Our target is an AraC family transcriptional regulator from Sphingobium, and the chain we're looking at may be just one domain of it. Proteins of this family typically bind DNA through helix-turn-helix motifs. Here is the target sequence: MTDTPTLSEVADKLHIAQRTLIRRLGRLGTTYQEITDRFLFCRAREMLENDQLAIKEIAAAIGFDDPANFGKAFKRWCGMSPGSYRKQRQDMGGTGPALSAETH

The binder is a 65-residue minibinder, built from three helices joined by loops. It starts out as: PPSLRALFYYFFLREIFDRERERARRAGGGRPVTLRARLARPEDDDAPVVVSEEDQLSYFREVVA

The predicted pose of the binder on its target:
């Protein structure tokens, strides 16, 4: 349920038959689904770097109607939920000096 | 800013281009062709070809437009 093009739409845009596109991707060692998943995963990871974006907003921006479906897909791609991924990245980047408390 | 669909087409074509060039590298080279020509000729699927970077950006823009 994403806004990415379908296999048929891409084949039409390239002026080749859908079966031809499937065959070429197979010869290149991939599938349309794999490329689509990698694209969406890359987009999601980039957006998760921005702490101001809620998980719901990221899901909508990459074309998921339902944030729960985005969460399931991201966990399949990465091995952890989007929220856990963001938290892990923050923990690794947030261990700087603890002495910034004197500034308001 | 490019739409999600436009970004996908650029990503997709880049994936194919990179994979075709890697395939040619492993085969020790091949006949030089444009990406457009490679995609248009299904009967040459097994032939070793080297996809040219020439006109790559122009072709990507054409497909995305």
């Amino acid at each position: 349920m994403t806004d990415t093009p379908t296999l048929s739409e891409v084949a039409d845009k390239l002026h080749i038959a859908q079966r031809t596109l499937i065959r070429r991707l197979g010869r290149l060692g991939t599938t349309y689904q794999e490329i689509t998943d990698r694209f969406l995963f890359c987009r999601a990871r980039e957006m998760l770097e921005n702490d101001q974006l809620a998980i719901k907003e990221i899901a909508a921006a990459i074309g998921f109607d339902d944030p729960a479906n985005f969460g399931k897909a991201f966990k399949r791609w990465c091995g952890m939920s989007p929220g856990s991924y963001r938290k892990q990245r923050q923990d690794m980047g947030g261990t700087g000096p603890a002495l910034s408390a004197e500034t308001h | 800013p490019p739409s999600l669909r436009a970004l996908f087409y650029y990503f997709f074509l880049r994936e194919i281009f990179d994979r075709e060039r890697e395939r040619a590298r492993r085969a020790g080279g091949g006949r030089p062709v444009t990406l457009r020509a490679r995609l248009a000729r299904p009967e040459d699927d097994d032939a070793p070809v080297v996809v040219s970077e020439e006109d790559q950006l122009s072709y990507f823009r054409e497909v995305v437009a």

The site on the target is mostly helical, and it has two characters. One is greasy: Val10, Leu14, Leu21, Leu25, Leu28, Tyr32, Ile35, Phe39 and Ile62. The other is basic: Lys13, Arg23, Arg24, Arg27, Arg38 and Arg43. The binder's first helix lays Leu4, Leu7, Phe8, Tyr9, Phe11, Phe12 and Ile16 along the site, while acidic residues in the loop after its second helix face the target's arginines. Keep one thing in mind throughout: these structures and effects are all computed by a structural model, plausible but never tested in the laboratory.

Our first candidate carries the mutation Arg5 to Ala, near the start of helix 1. It is predicted to weaken binding, so the baseline stays as it was. In the baseline, the binder's Arg5 touches the target's Pro5 and forms a salt bridge with Glu9. Alanine keeps the Pro5 contact but has no charge to offer Glu9, and that loss may be part of the cost.

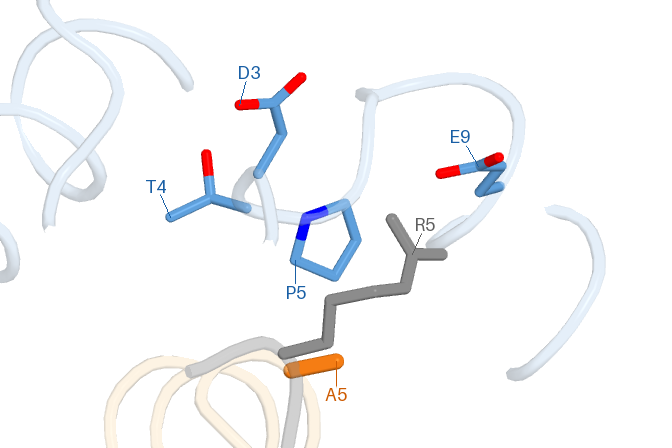
Arg5 to Ala in close-up, with the old side chain in gray, the new one in orange, and the target's Asp3, Thr4, Pro5 and Glu9 in blue. Only one of the repeated predictions is pictured each time, with dashes for its possible hydrogen bonds; only those that persist from model to model count as bonds in the text.

Next, Leu39 to Thr, on helix 2. Predicted affinity decreases, and the baseline is kept. Leu39 rests against the target's Leu14, one greasy side chain on another. Threonine is smaller and more polar, and it makes no lasting contact with the target. Binder Val63 also loses its contacts with Leu14 and Lys13. Losing greasy contact around Leu14 is a reasonable suspect.

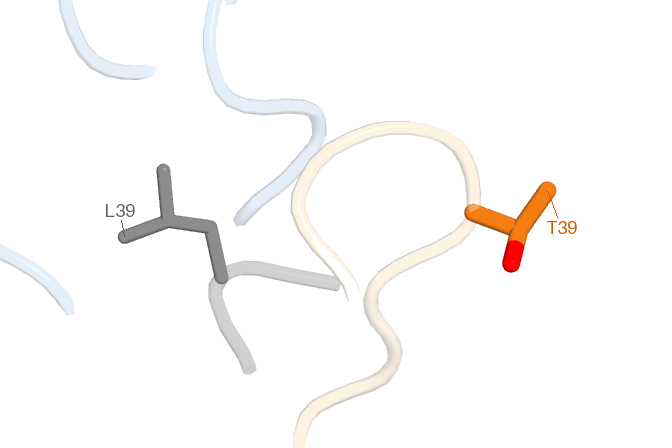
Leu39 to Thr, with the old binder laid onto the new pose and no target residue close enough to be drawn.

The same position again, this time Leu39 to Gln. This mutation is strongly disfavored by the calculation, so leucine remains in the baseline. Glutamine is closer to leucine in length, yet it too leaves Leu14 without a partner at this position. Its polar end probably suits a greasy neighbor poorly. Size alone, then, doesn't seem to rescue a polar side chain here.

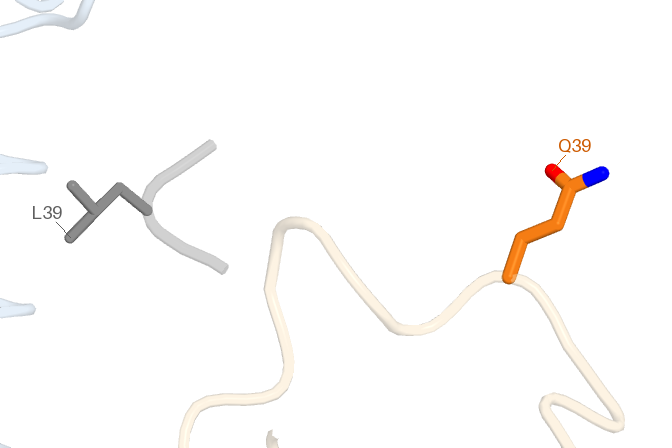
Leu39 to Gln, with the old binder laid onto the new pose and no target residue close enough to be drawn.

Now to the middle of the greasy patch, with Phe8 to Trp on helix 1. Predicted binding is much weaker, and the baseline holds. Phe8 sits among the target's Thr4, Pro5, Tyr32, Thr36 and Phe39. Tryptophan still reaches most of them, adds Val10, and gains a hydrogen bond to Thr36. But the neighboring Phe12 loses Leu21 and Tyr32, and Glu15 loses Ile35. The larger ring system may be crowding its surroundings.

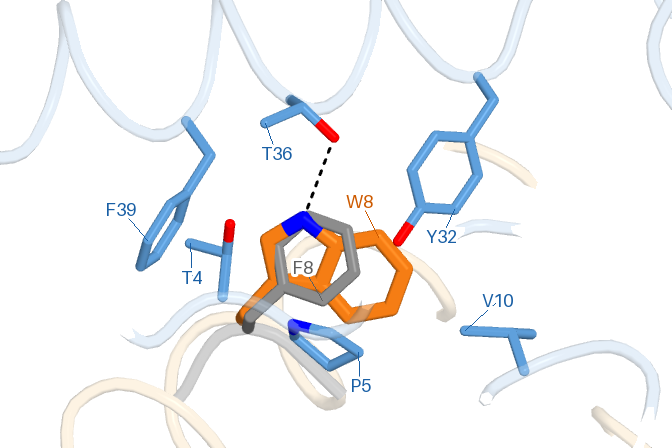
Phe8 to Trp, shown with the target's Thr4, Pro5, Val10, Tyr32, Thr36 and Phe39.

One residue along, the mutation is Tyr9 to Asp. It is predicted to be deleterious, and the baseline is unchanged. Tyr9 covers the target's Pro5, Val10 and Lys13 with a broad aromatic side chain. Aspartate trades all that for a salt bridge with Lys13. The new charge pairing looks sensible on paper, but it probably doesn't make up for the lost aromatic surface.

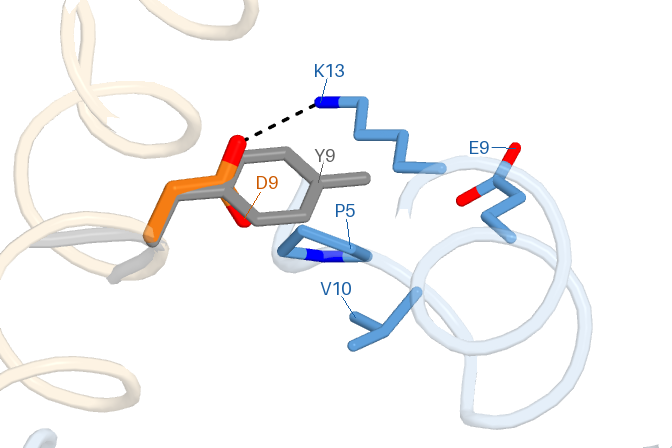
Tyr9 to Asp, shown with the target's Pro5, Glu9, Val10 and Lys13.

On helix 2, consider Ala40 to Met. This one is predicted to weaken binding, and alanine stays in the baseline. Ala40 only grazes the target's Ile16. Methionine reaches His15 instead, while Val63 elsewhere on the binder lets go of Leu14. So a longer side chain does find a contact of its own, without a predicted benefit. The contacts don't fully explain why; the extra bulk may simply fit poorly.

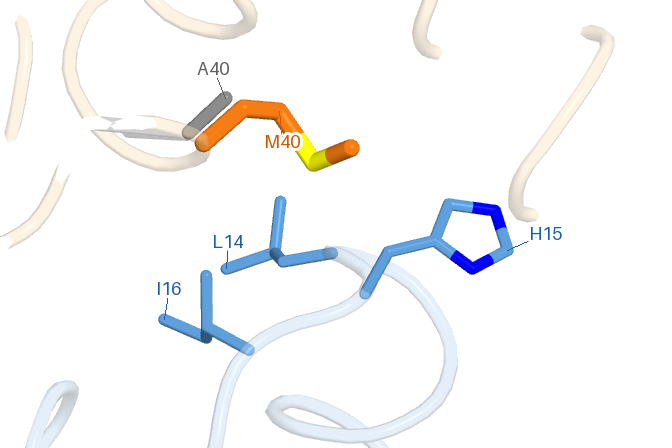
Ala40 to Met, shown with the target's Leu14, His15 and Ile16.

In the loop that follows, we have Pro42 to Ala. The calculation calls it neutral, and the baseline is retained. Pro42 lies at the fringe of the target's Arg24, and alanine gives up even that. Elsewhere, binder Asp44 picks up a salt bridge with Arg23, while Ile16 loses its contact with Leu25. With so little contact at position 42 to begin with, a small effect is unsurprising.

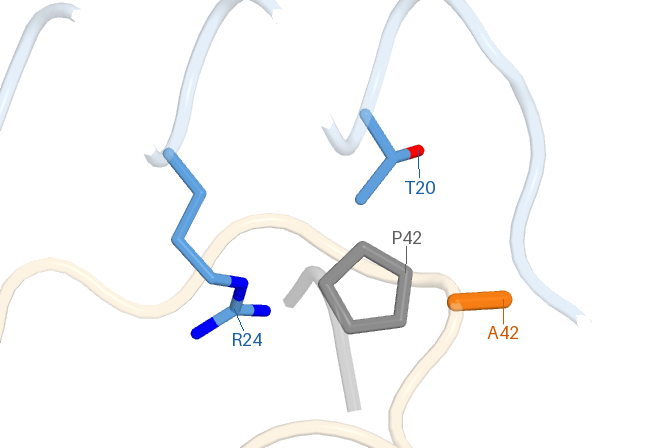
Pro42 to Ala, shown with the target's Thr20 and Arg24.

Back on helix 1, the mutation is Ile16 to Glu. Predicted affinity drops sharply, and isoleucine stays. In the baseline, Ile16 leans on the target's Leu25. With glutamate, the model can't settle on a trustworthy bound arrangement, so there are no new contacts to interpret. A negative charge facing a greasy leucine is a likely part of the problem.

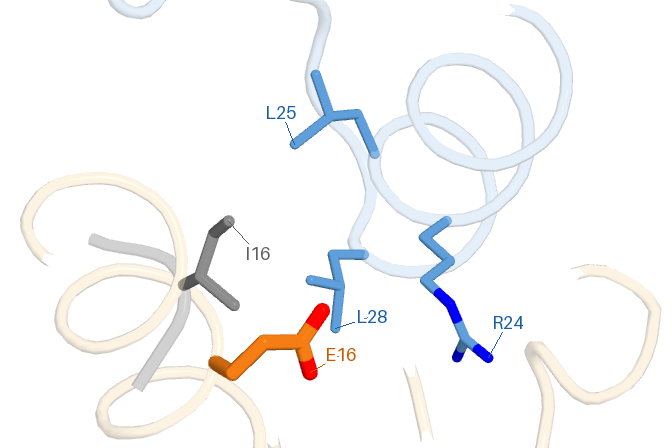
Ile16 to Glu, with the variant laid onto the earlier design's pose beside the target's Arg24, Leu25 and Leu28.

One turn further along the helix comes Arg19 to Ile. Predicted binding is weaker, and the baseline keeps its arginine. Arg19's side chain hydrogen-bonds to the backbone of the target's Leu28 and also touches Thr30, though it sits near the like-charged Arg38. Isoleucine still touches Leu28 and removes that charge clash, but it can't make the hydrogen bond. That lost polar contact seems the likelier cost.

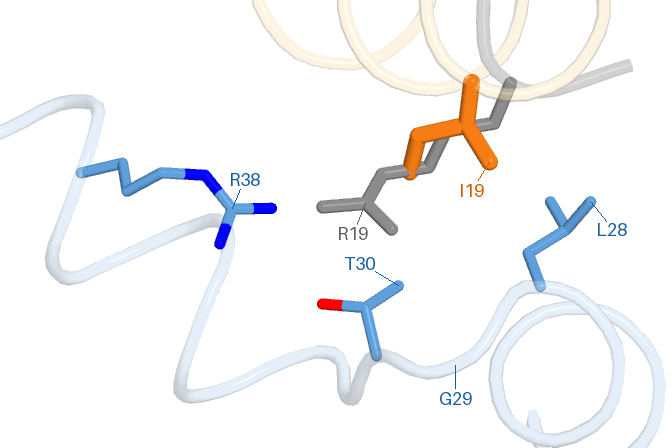
Arg19 to Ile, shown with the target's Leu28, Gly29, Thr30 and Arg38.

Here's a second arginine, on helix 2: Arg38 to Ala, and this is the binder's Arg38, not the target's. It is predicted to be neutral, so the baseline doesn't move. In the baseline, this residue's backbone hydrogen-bonds to the target's Arg24, while its positive side chain sits close to that same arginine. Alanine loses the hydrogen bond and removes the like charge, but binder Arg41 now brings its own positive charge near Arg24. These changes may roughly cancel.

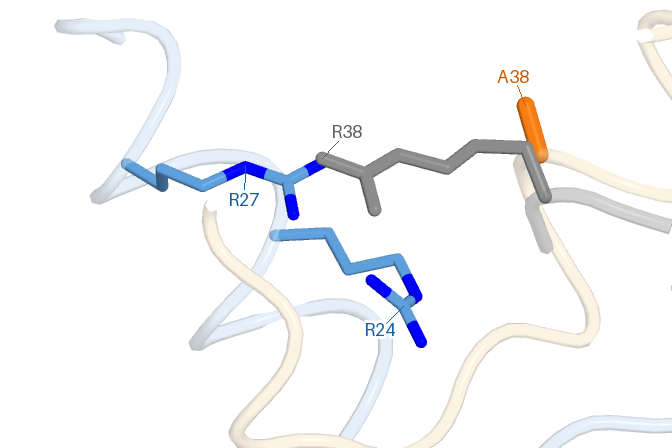
Binder Arg38 to Ala, shown with the target's Arg24 and Arg27.

In the acidic loop, the candidate is Asp45 to Glu. The predicted effect is essentially nil, and aspartate stays in the baseline. Asp45 forms a salt bridge with the target's Arg24. Glutamate, one carbon longer, pairs with Arg23 instead and also lies against Arg27. The partner changes but the negative charge remains among arginines, which plausibly explains the even result.

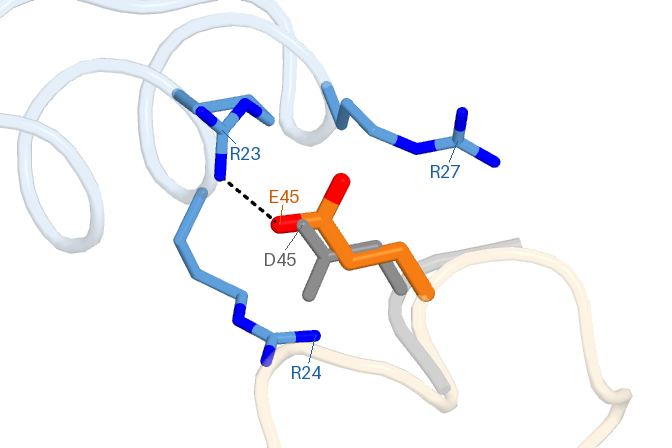
Asp45 to Glu, shown with the target's Arg23, Arg24 and Arg27.

We return to position 8, now with Phe8 to Tyr. Binding is predicted to stay about the same, and phenylalanine remains. Tyrosine keeps every contact that Phe8 makes, with Thr4, Pro5, Tyr32, Thr36 and Phe39, and adds hydrogen bonds to Tyr32 and Thr36. Remember that tryptophan also gained a hydrogen bond here. Perhaps preserving the ring's size and its neighbors matters more than adding a polar link.

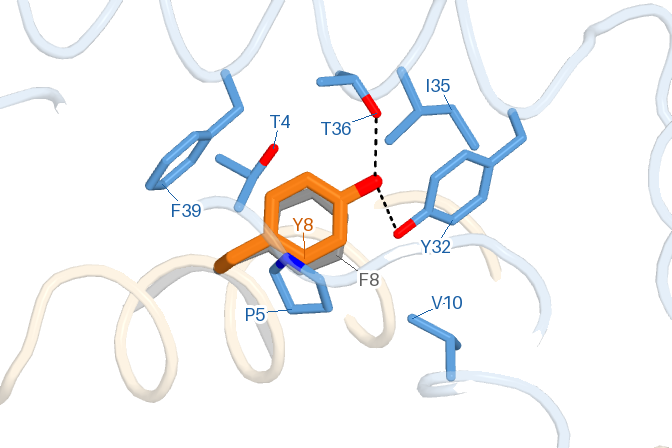
Phe8 to Tyr, shown with the target's Thr4, Pro5, Val10, Tyr32, Ile35, Thr36 and Phe39.

At the edge of the loop sits Arg41, and the mutation is Arg41 to Ala. It is predicted to strengthen binding, and it is carried forward: the baseline now has alanine at 41. The contact with the target's Arg24 comes from the binder's backbone, and it survives the change. What disappears is a positive side chain in a strongly basic neighborhood, so reduced charge repulsion is a fair inference.

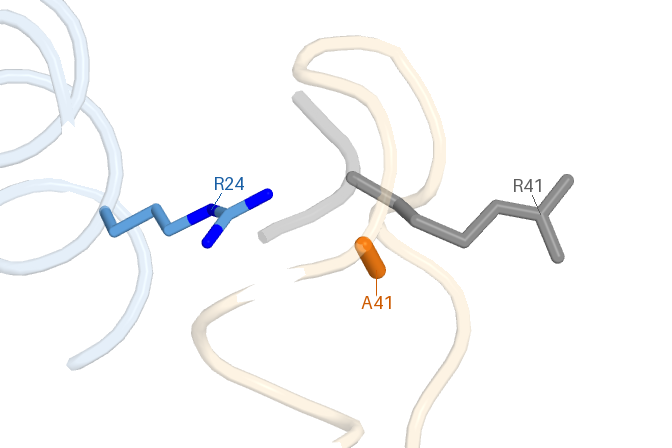
Arg41 to Ala, shown with the target's Arg24.

On this updated baseline, position 8 comes up once more, as Phe8 to Asp. The calculation disfavors it strongly, and the baseline stays put. Phe8's greasy and aromatic contacts have no counterpart we can describe, because the model gives no dependable bound arrangement for the aspartate version. A small, charged side chain is probably a poor tenant between Pro5, Tyr32 and Phe39.

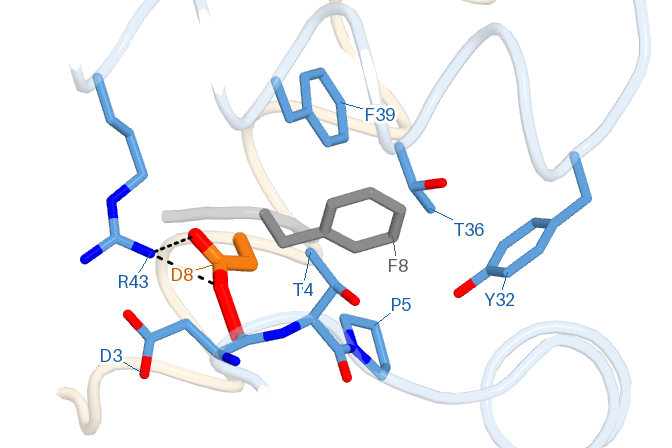
Phe8 to Asp, shown with the target's Asp3, Thr4, Pro5, Tyr32, Thr36, Phe39 and Arg43.

Right next door, we look at Leu7 to Gln. This mutation is predicted to be neutral, and leucine is kept. Leu7 touches the target's Phe39, and glutamine touches it too. Since the contact persists, this spot may tolerate a polar side chain of similar length, which position 39 of the binder does not.

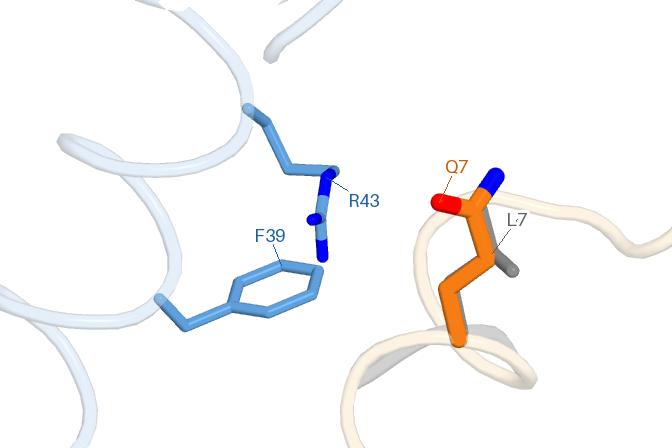
Leu7 to Gln, shown with the target's Phe39 and Arg43.

Position 5 returns as Arg5 to Phe. Predicted affinity decreases, and arginine stays in the baseline. Phenylalanine still lies against the target's Pro5, but like alanine it loses the salt bridge with Glu9. Further away, Leu4 loses Ile62, Glu43 loses Thr20, and Ala65 loses a backbone hydrogen bond to Lys13. An uncharged side chain beside Glu9 may again be part of the cost, even a large one.

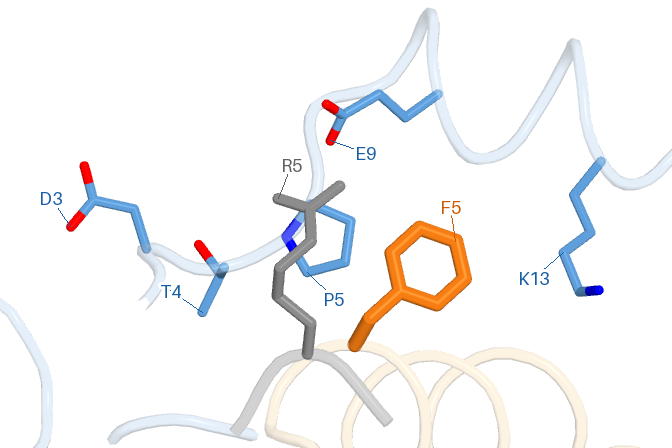
Arg5 to Phe, shown with the target's Asp3, Thr4, Pro5, Glu9 and Lys13.

Over on helix 3, the mutation is Gln56 to Met. Predicted binding is stronger, and methionine joins Ala41 in the baseline. Neither glutamine nor methionine makes a lasting contact with the target, so any effect is indirect. Around it, Tyr59 takes up Leu14 as Leu39 and Val63 leave it; Val63 now touches Lys13, and Asp45's backbone bonds to Arg24 while Ala65's bond to Lys13 goes. These exchanges don't clearly explain the gain.

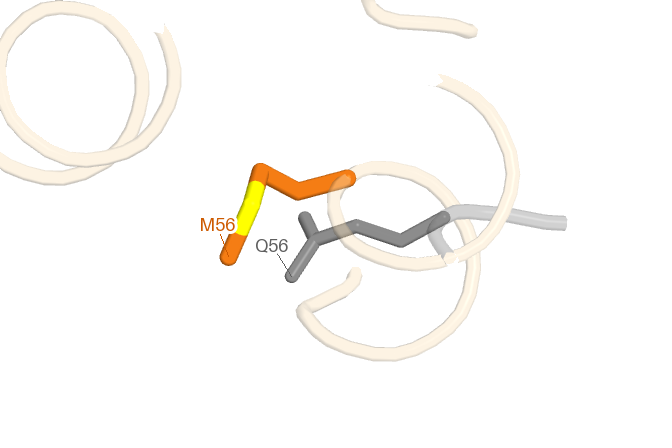
Gln56 to Met, with no target residue close enough to be drawn.

Finally, Arg5 to Glu, which reverses the charge at position 5. It is predicted to be neutral, and the baseline keeps Arg5. Glutamate loses the salt bridge with Glu9 and only skims Pro5 and Lys13. Val63 regains Leu14 but loses its backbone hydrogen bond to Lys13. One might expect two acids near each other to hurt; perhaps the nearby positive Lys13 offsets that.

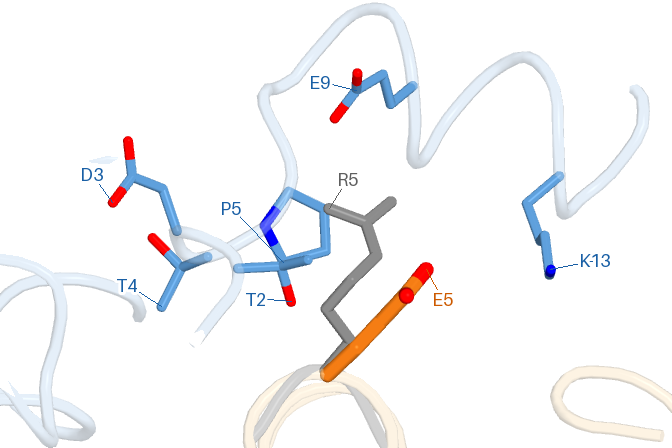
Arg5 to Glu, shown with the target's Thr2, Asp3, Thr4, Pro5, Glu9 and Lys13.

So the best design overall is the one with Arg41 to Ala and Gln56 to Met together, and its predicted binding is far stronger than the starting design's. Its sequence is: PPSLRALFYYFFLREIFDRERERARRAGGGRPVTLRARLAAPEDDDAPVVVSEEDMLSYFREVVA

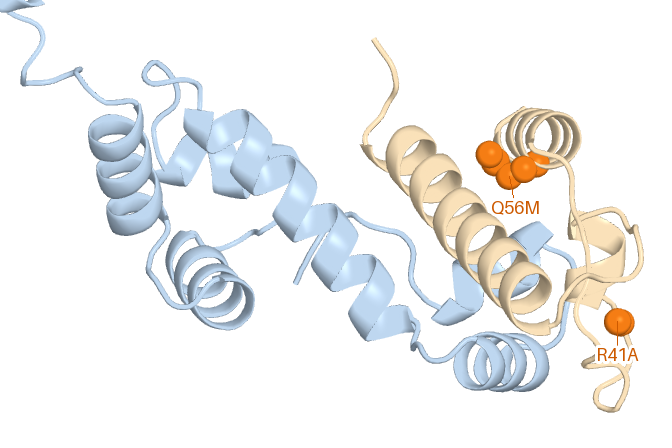
The whole final complex, with the target in pale blue, the binder in pale orange, and the side chains that differ from the start as orange spheres.

What does this target want from a binder? The predictions favor a greasy, aromatic first helix. Position 8 is the most thoroughly examined: phenylalanine or tyrosine suits it, while tryptophan and aspartate don't. Position 9 favors tyrosine's broad surface over a small acid, and position 16 favors isoleucine over glutamate. Phe11 and Phe12 make many contacts as well, but neither was varied, so their importance is only inferred.

At position 39, leucine is preferred to threonine or glutamine, although its direct contact with Leu14 can't be the whole story, since that contact vanishes in the final design. Position 40 favors a small alanine over methionine. Position 19 favors arginine, which can bond to the backbone at Leu28. Position 5 accepts either charge, but not alanine or phenylalanine.

Around the target's arginines, the predictions favor acidic side chains such as those at 43, 45 and 46, with aspartate and glutamate interchangeable at 45. Extra positive charge is best avoided at 41, though removing it at 38 makes no predicted difference. And position 56 reminds us that a residue that never touches the target can still matter, even when we can't say exactly how.